Researcher: A phenylalanine stands out on the largely helical site of this target, an immunity protein from Pseudomonas.

The target sequence is: MNHIKDIIINESIADVLTALAPISSQPRIDRLYTSYRFEALGTGELWNTYEKLIIDGVLARDERGRATKGPNWKEPDFITQEKYSLTEE

The starting minibinder, 89 residues long, is: SLEEKMRELERKLMKIVEEYKKKAGPKFRIFLDSFKRQISGMVEEMIEKKNLKGLVDYFKEITEKMYKYFGEEAKELYEKLMKVIEEFE

Modelled complex:
Amino acid sequence: MNHIKDIIINESIADVLTALAPISSQPRIDRLYTSYRFEALGTGELWNTYEKLIIDGVLARDERGRATKGPNWKEPDFITQEKYSLTEE
Amino acid sequence: SLEEKMRELERKLMKIVEEYKKKAGPKFRIFLDSFKRQISGMVEEMIEKKNLKGLVDYFKEITEKMYKYFGEEAKELYEKLMKVIEEFE
């Protein structure tokens, strides 16, 4: 799957986290940004945005501290518009 | 054993990173928290894959990116981390 790099580079941090945080661990997300958009880590913007999404109810934490969909969660536009989807069959 | 080597590398790197996290400025500390998560996650993955070379190569990559981005603030940490990582080549 070659689209993950383009998603990290082109989409807002908020949209990427909204899509990925409920289904991917923090260290996997860390590795993606380390690989493709290191400045998001270096400025602190990546994980500051994560905390804002929790505060805004877009994401939530389960009892083990893992991210889940929050009450205000909404699928980001790049997914609903199938910006990166391949034609099936 | 290969697993024992990877866990030893993990312990040495964690000790160094935690030491510098205590004196790091706010943005560098956020990155160092990310770095710690990545150390843990990558060690578990590479133990499963039995891939010490991949582990060493990844730790070199993230350490070099850290130094490139943070510059002088990261120089001493960079030197200590690379010295340890090279022991496991």
């Amino acid at each position: 799957m070659n689209h993950i790099k383009d998603i990290i580079i082109n989409e807002s941090i908020a949209d990427v986290l909204t899509a990925l945080a409920p289904i991917s661990s923090q260290p996997r997300i860390d590795r993606l940004y380390t690989s493709y958009r290191f400045e998001a880590l270096g400025t602190g913007e990546l994980w500051n945005t994560y905390e804002k999404l929790i505060i805004d109810g877009v994401l939530a934490r389960d009892e083990r501290g893992r991210a889940t969909k929050g009450p205000n969660w909404k699928e980001p536009d790049f997914i609903t518009q199938e910006k990166y989807s391949l034609t099936e069959e | 054993s290969l697993e024992e080597k990877m866990r030893e590398l993990e312990r040495k790197l964690m000790k160094i990173v935690e030491e510098y996290k205590k004196k790091a400025g706010p943005k560098f500390r956020i990155f160092l928290d990310s770095f710690k998560r990545q150390i843990s996650g990558m060690v578990e993955e590479m133990i499963e894959k039995k891939n010490l070379k991949g582990l060493v190569d990844y730790f070199k990559e993230i350490t070099e990116k850290m130094y490139k981005y943070f510059g002088e603030e990261a120089k001493e940490l960079y030197e200590k981390l690379m010295k340890v990582i090279e022991e496991f080549e």

Modeller: All structures and binding effects here are predicted by a model, and none is an experimental observation.

Researcher: The starting binder is our reference. In its second helix, Lys27 rests against target Thr43. What does Lys27 to Val do?

Modeller: It is predicted to be damaging. Valine still meets Thr43, so the contacts don't explain it; its branching may suit the helix less well.

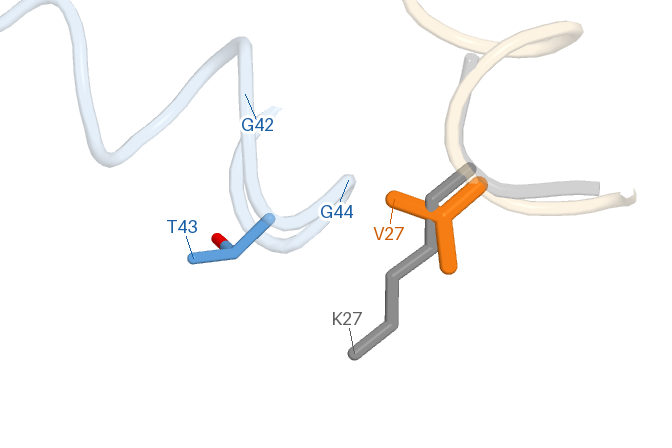
Lys27 to Val beside target Gly42, Thr43 and Gly44, with the old side chain gray, the new one orange and target residues blue. Here and below, any dashes link polar atoms that lie close in one sampled model; only those that persist from model to model count as bonds in the text.

Researcher: And Ser34 to Arg, on the same helix? The serine hydrogen-bonds to target Asp30.

Modeller: The calculation disfavors it. Arginine lies against target Trp47 and bonds to Asn48, but the binder shifts, losing the Asp30 hydrogen bond and contacts with Gln26, Thr43 and Gly44. Arginine is probably too bulky for the original arrangement.

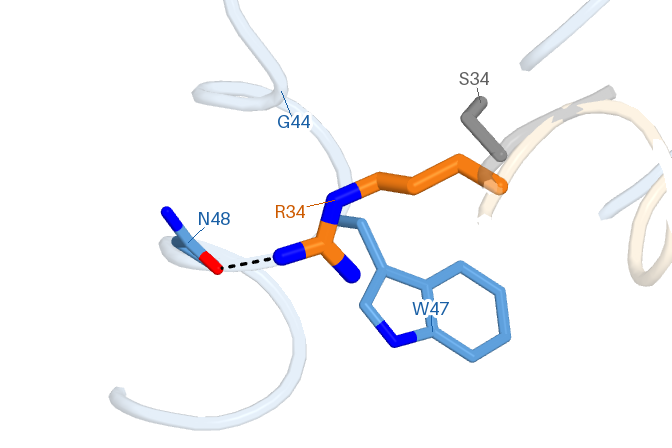
Ser34 to Arg near target Gly44, Trp47 and Asn48, with the old binder overlaid on the new pose.

Researcher: In the third helix, Ile62 packs against target Thr34. What about Ile62 to Leu?

Modeller: That is expected to enhance affinity greatly, and this variant becomes the reference. Leucine only grazes Thr34, and binder Lys65 loses its hydrogen bond to the backbone of target Ser35. The contacts don't explain the gain; leucine may fit the binder's helix better.

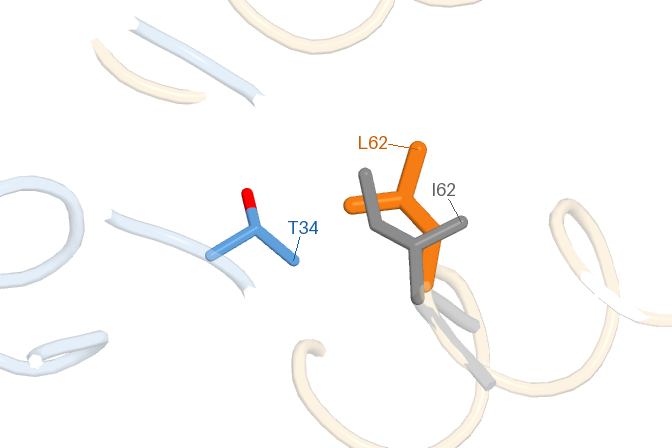
Ile62 to Leu beside target Thr34.

Researcher: Arg37, in the second helix, touches target Gln26 and Pro27 and forms a salt bridge with Asp30. How does Arg37 to Gln fare?

Modeller: It is strongly disfavored by the calculation. Glutamine trades those partners for target Trp47. New contacts elsewhere apparently cannot replace the charge pairing.

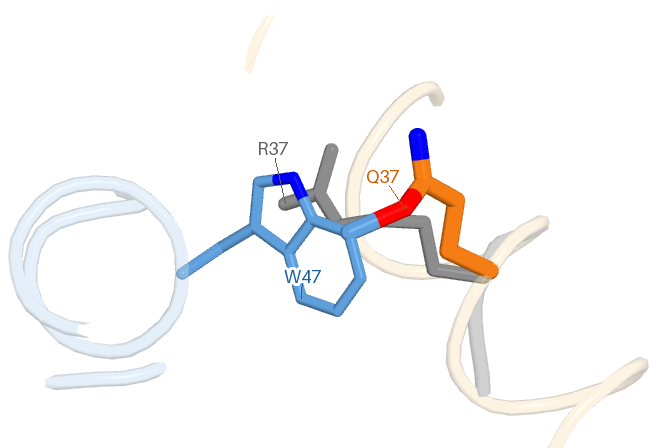
Arg37 to Gln near target Trp47, with the old binder overlaid on the new pose.

Researcher: On that helix, Phe31 lies against target Phe38. What of Phe31 to Met?

Modeller: Affinity is expected to fall. Methionine keeps that contact and adds target Leu41, but a flexible chain may match Phe38 less well than another ring does.

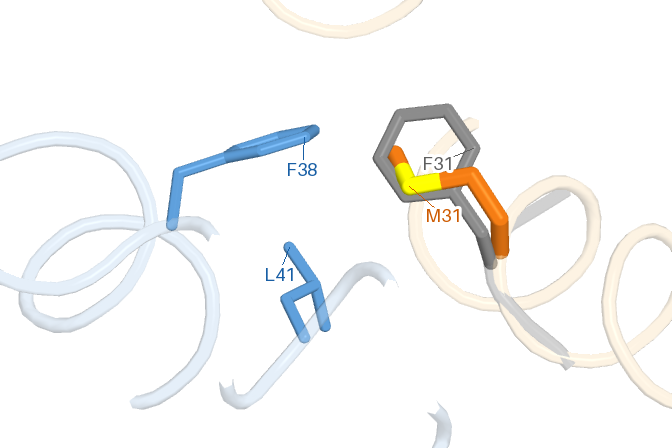
Phe31 to Met beside target Phe38 and Leu41.

Researcher: And Tyr58 to Asn, in the third helix, where tyrosine leans on target Arg31?

Modeller: This mutation is predicted to be damaging. Asparagine holds no stable contact with the target, probably because it is too short.

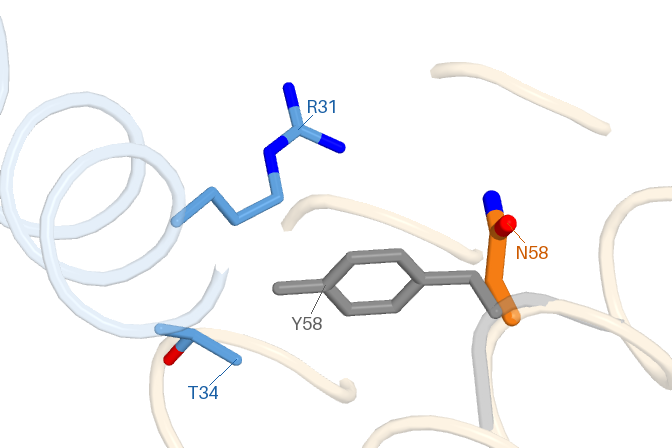
Tyr58 to Asn near target Arg31 and Thr34.

Researcher: Further along, Met66 just brushes target Phe38. What happens with Met66 to Lys?

Modeller: It is expected to reduce affinity sharply. The binder cannot be placed reliably, so the new contacts are unknown. A charge may disrupt nonpolar packing here.

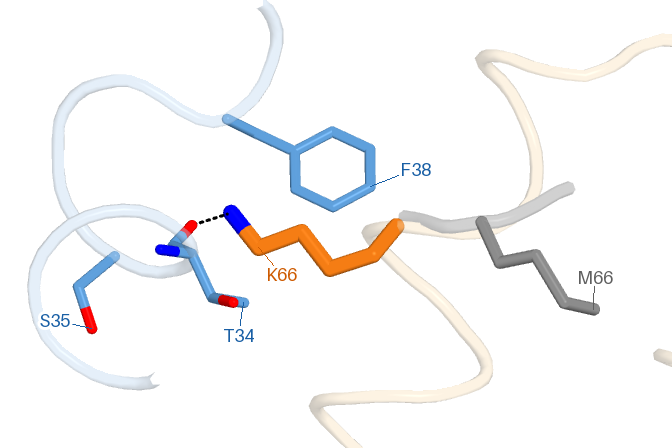
Met66 to Lys with target Thr34, Ser35 and Phe38.

Researcher: Gln38, in the second helix, sits against target Asp30 and Arg31 and hydrogen-bonds to Thr34. What about Gln38 to Leu?

Modeller: The calculation heavily disfavors it. Leucine keeps the packing but cannot bond to Thr34, and binder Ser34 loses its bond to Asp30. Those polar links probably matter.

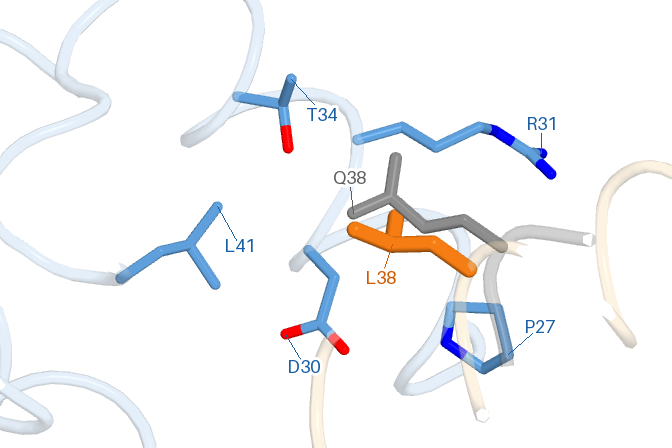
Gln38 to Leu among target Pro27, Asp30, Arg31, Thr34 and Leu41.

Researcher: A turn away, Gly41 scarcely meets target Arg31. How about Gly41 to Leu?

Modeller: It is predicted to be very damaging. Leucine reaches target Gln26 and Trp47, while the binder moves and its Ser34 releases target Asp30. There seems to be too little room for such bulk.

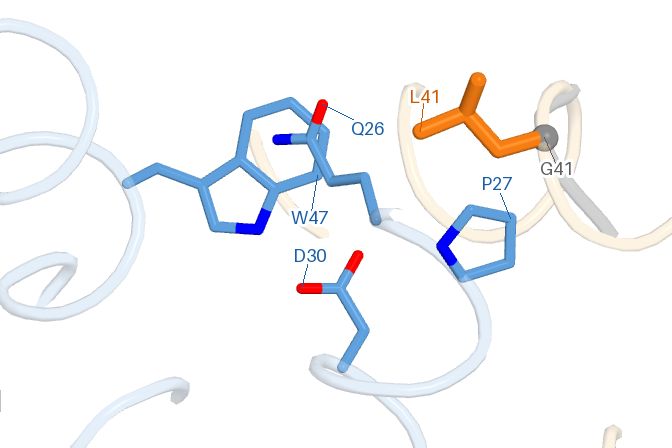
Gly41 to Leu near target Gln26, Pro27, Asp30 and Trp47, with the old binder overlaid on the new pose.

Researcher: What does Gln38 to Met do, given glutamine's bond to target Thr34?

Modeller: A large drop in affinity is expected. Methionine still lies against target Asp30 and Arg31, and binder Ser34 gains a bond to target Trp47. The missing Thr34 bond is again the likely cost.

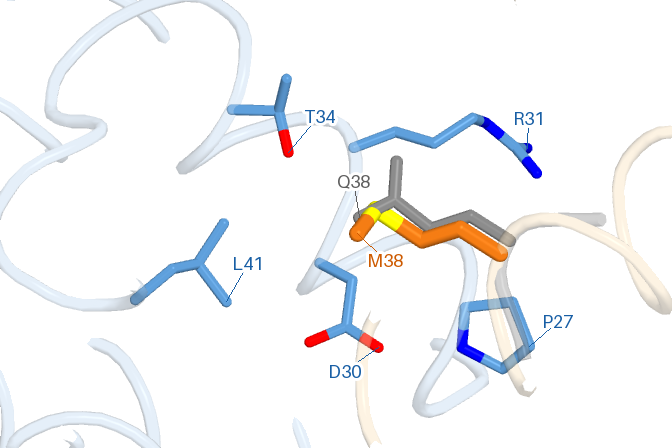
Gln38 to Met among target Pro27, Asp30, Arg31, Thr34 and Leu41.

Researcher: Phe70, in the third helix, covers target Gly42. And Phe70 to Trp?

Modeller: That is strongly disfavored by the calculation. Tryptophan stays on Gly42, but binder Lys27 leaves target Thr43, suggesting that the larger ring disturbs its surroundings.

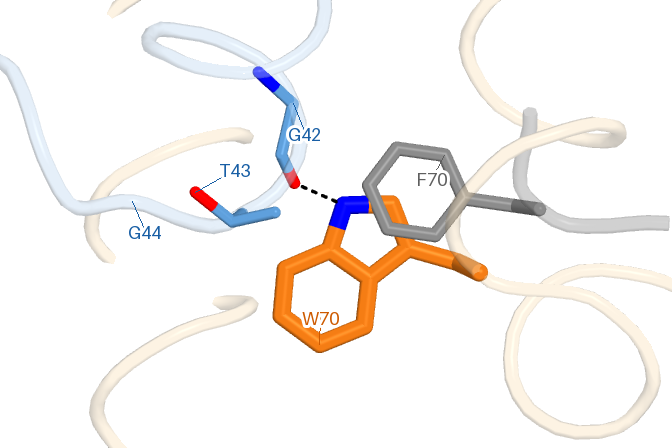
Phe70 to Trp beside target Gly42, Thr43 and Gly44.

Researcher: What about Met42 to Leu, in the second helix? Methionine rests on target Arg31.

Modeller: It is predicted to be tolerated, with no clear change, so the reference keeps methionine. Leucine makes the same contact, presumably offering a similar nonpolar surface.

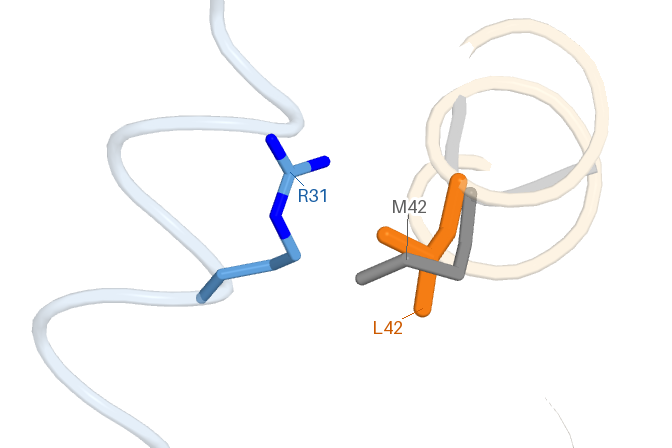
Met42 to Leu beside target Arg31.

Researcher: Tyr58 to Val replaces the ring against target Arg31. How does that compare?

Modeller: It is expected to reduce affinity. Valine hardly reaches Arg31; like asparagine, it probably lacks the length and broad face of tyrosine.

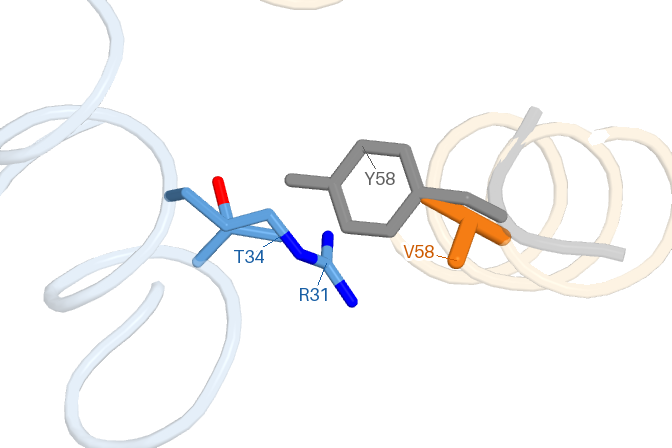
Tyr58 to Val near target Arg31 and Thr34.

Researcher: And Phe31 to His, at the contact with target Phe38?

Modeller: This variant is predicted to be severely damaging. Histidine still meets Phe38, but its smaller, more polar ring likely suits that hydrophobic partner poorly.

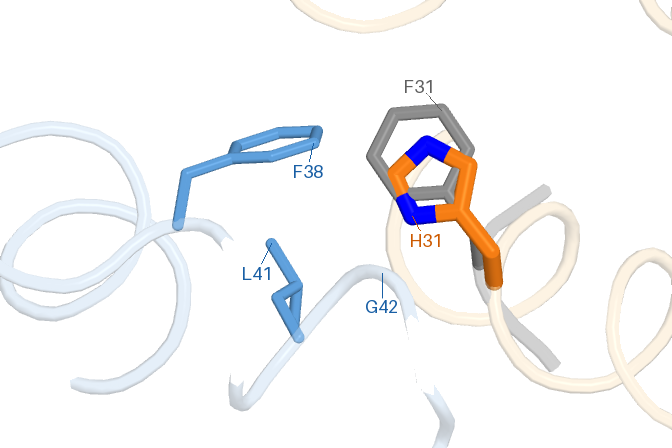
Phe31 to His near target Phe38, Leu41 and Gly42.

Researcher: What of Gln38 to Arg, where glutamine engages target Asp30, Arg31 and Thr34?

Modeller: The calculation disfavors it. Arginine forms a salt bridge with Asp30 and touches target Leu41, but leaves Arg31 and Thr34 as the binder shifts. Like leucine and methionine, it lacks the Thr34 bond, the probable shared weakness.

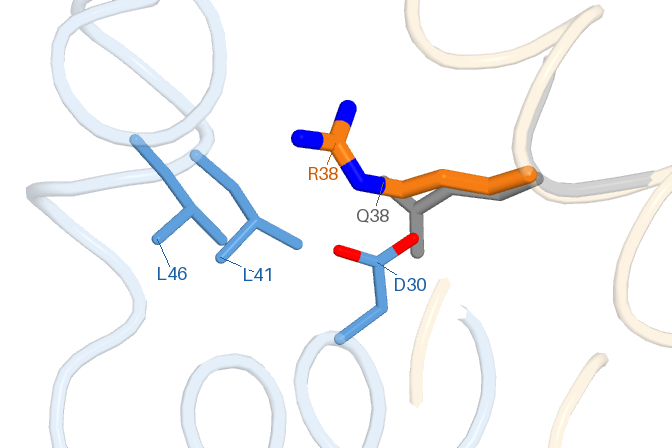
Gln38 to Arg near target Asp30, Leu41 and Leu46, with the old binder overlaid on the new pose.

Researcher: How does Phe31 to Leu do, replacing the ring that meets target Phe38?

Modeller: It is expected to reduce affinity substantially. Leucine touches target Phe38 and Leu41, and binder Ile30 gains target Trp47. Together with methionine and histidine, this suggests that a nonpolar aromatic ring matters more than extra contacts.

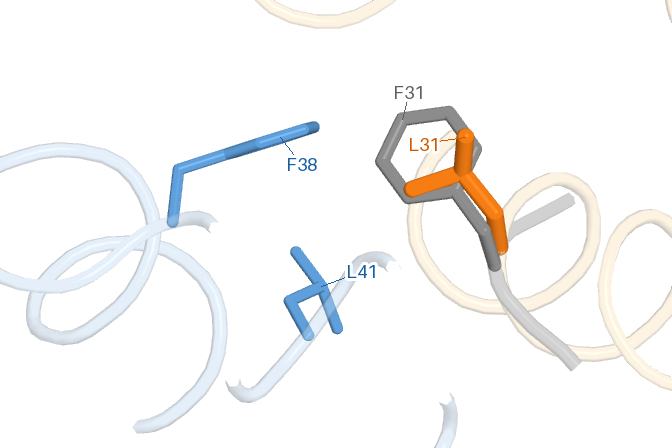
Phe31 to Leu beside target Phe38 and Leu41.

Researcher: The reference's Leu62 only skims target Thr34. What about Leu62 to Met?

Modeller: It is predicted to be highly damaging. Methionine packs against Thr34, and binder Lys65 regains its bond to the backbone of target Ser35. These contacts offer no clear explanation.

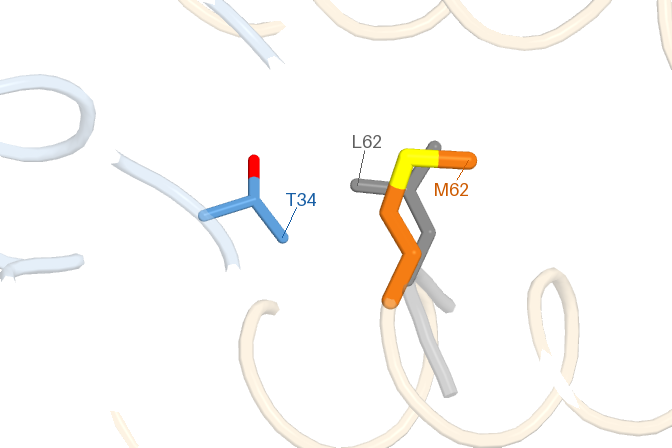
Leu62 to Met beside target Thr34.

Researcher: And Leu62 to Val, at that same light contact with target Thr34?

Modeller: It is disfavored by the calculation. Valine restores the same contacts as methionine and the original isoleucine. Leucine outranks all three, perhaps because its shape seats the binder's helices better.

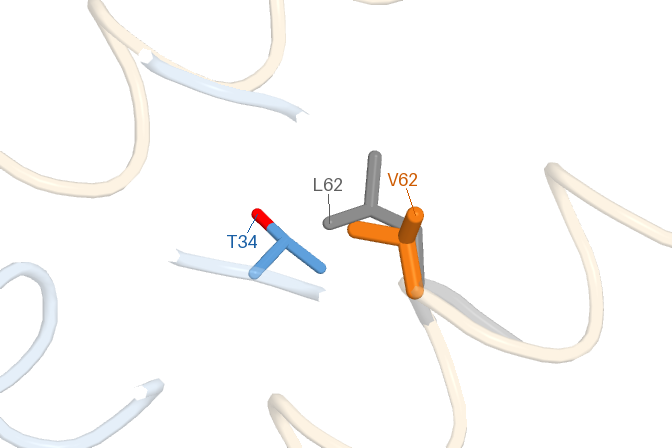
Leu62 to Val beside target Thr34.

Researcher: What does Gly41 to Ser do, where glycine lightly brushes target Arg31?

Modeller: It is predicted to be advantageous, and this variant becomes the reference. Serine settles against target Pro27, probably filling a gap too small for leucine.

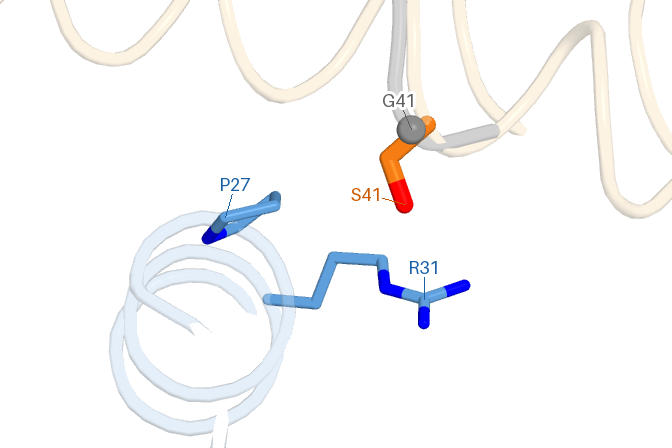
Gly41 to Ser near target Pro27 and Arg31.

Researcher: Which design is best overall?

Modeller: The one carrying Ile62 to Leu and Gly41 to Ser. The calculation favors it strongly over the start, and its interface is predicted with confidence.

Its sequence is: SLEEKMRELERKLMKIVEEYKKKAGPKFRIFLDSFKRQISSMVEEMIEKKNLKGLVDYFKELTEKMYKYFGEEAKELYEKLMKVIEEFE

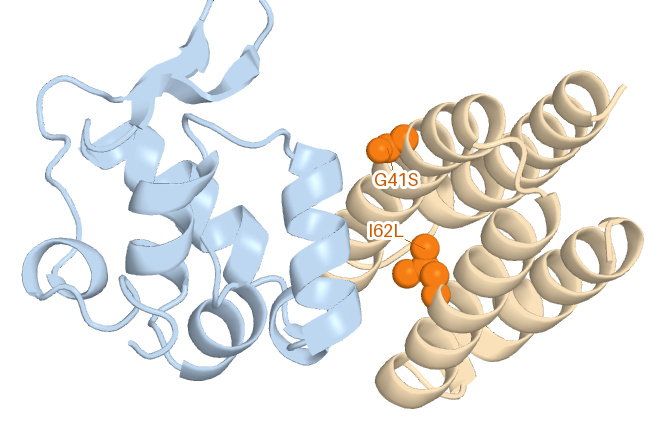
The final complex, with the target pale blue, the binder pale orange, and the side chains from Ile62 to Leu and Gly41 to Ser as orange spheres.

Researcher: So what does this target want from a binder?

Modeller: The predictions favor a polar cluster beside an aromatic patch. On the polar side, binder Ser34 and Arg37 give target Asp30 a hydrogen bond and a positive charge, while binder Gln38 bonds to target Thr34. Target Arg31 prefers the broad ring of binder Tyr58 and accepts methionine or leucine at binder position 42.

On the aromatic side, binder Phe31 meets target Phe38, and binder Phe70 covers target Gly42. Binder Tyr69 joins that patch, and binder Glu45 pairs with target Arg31, though no variant tests either. The calculation also prefers lysine at binder position 27, a small serine at 41 and leucine at 62.

It argues against bulky replacements at 34, 41 and 70, short side chains at 58, lysine at 66, and giving up the polar bonds at 37 and 38. Added contacts alone are a poor guide to predicted affinity.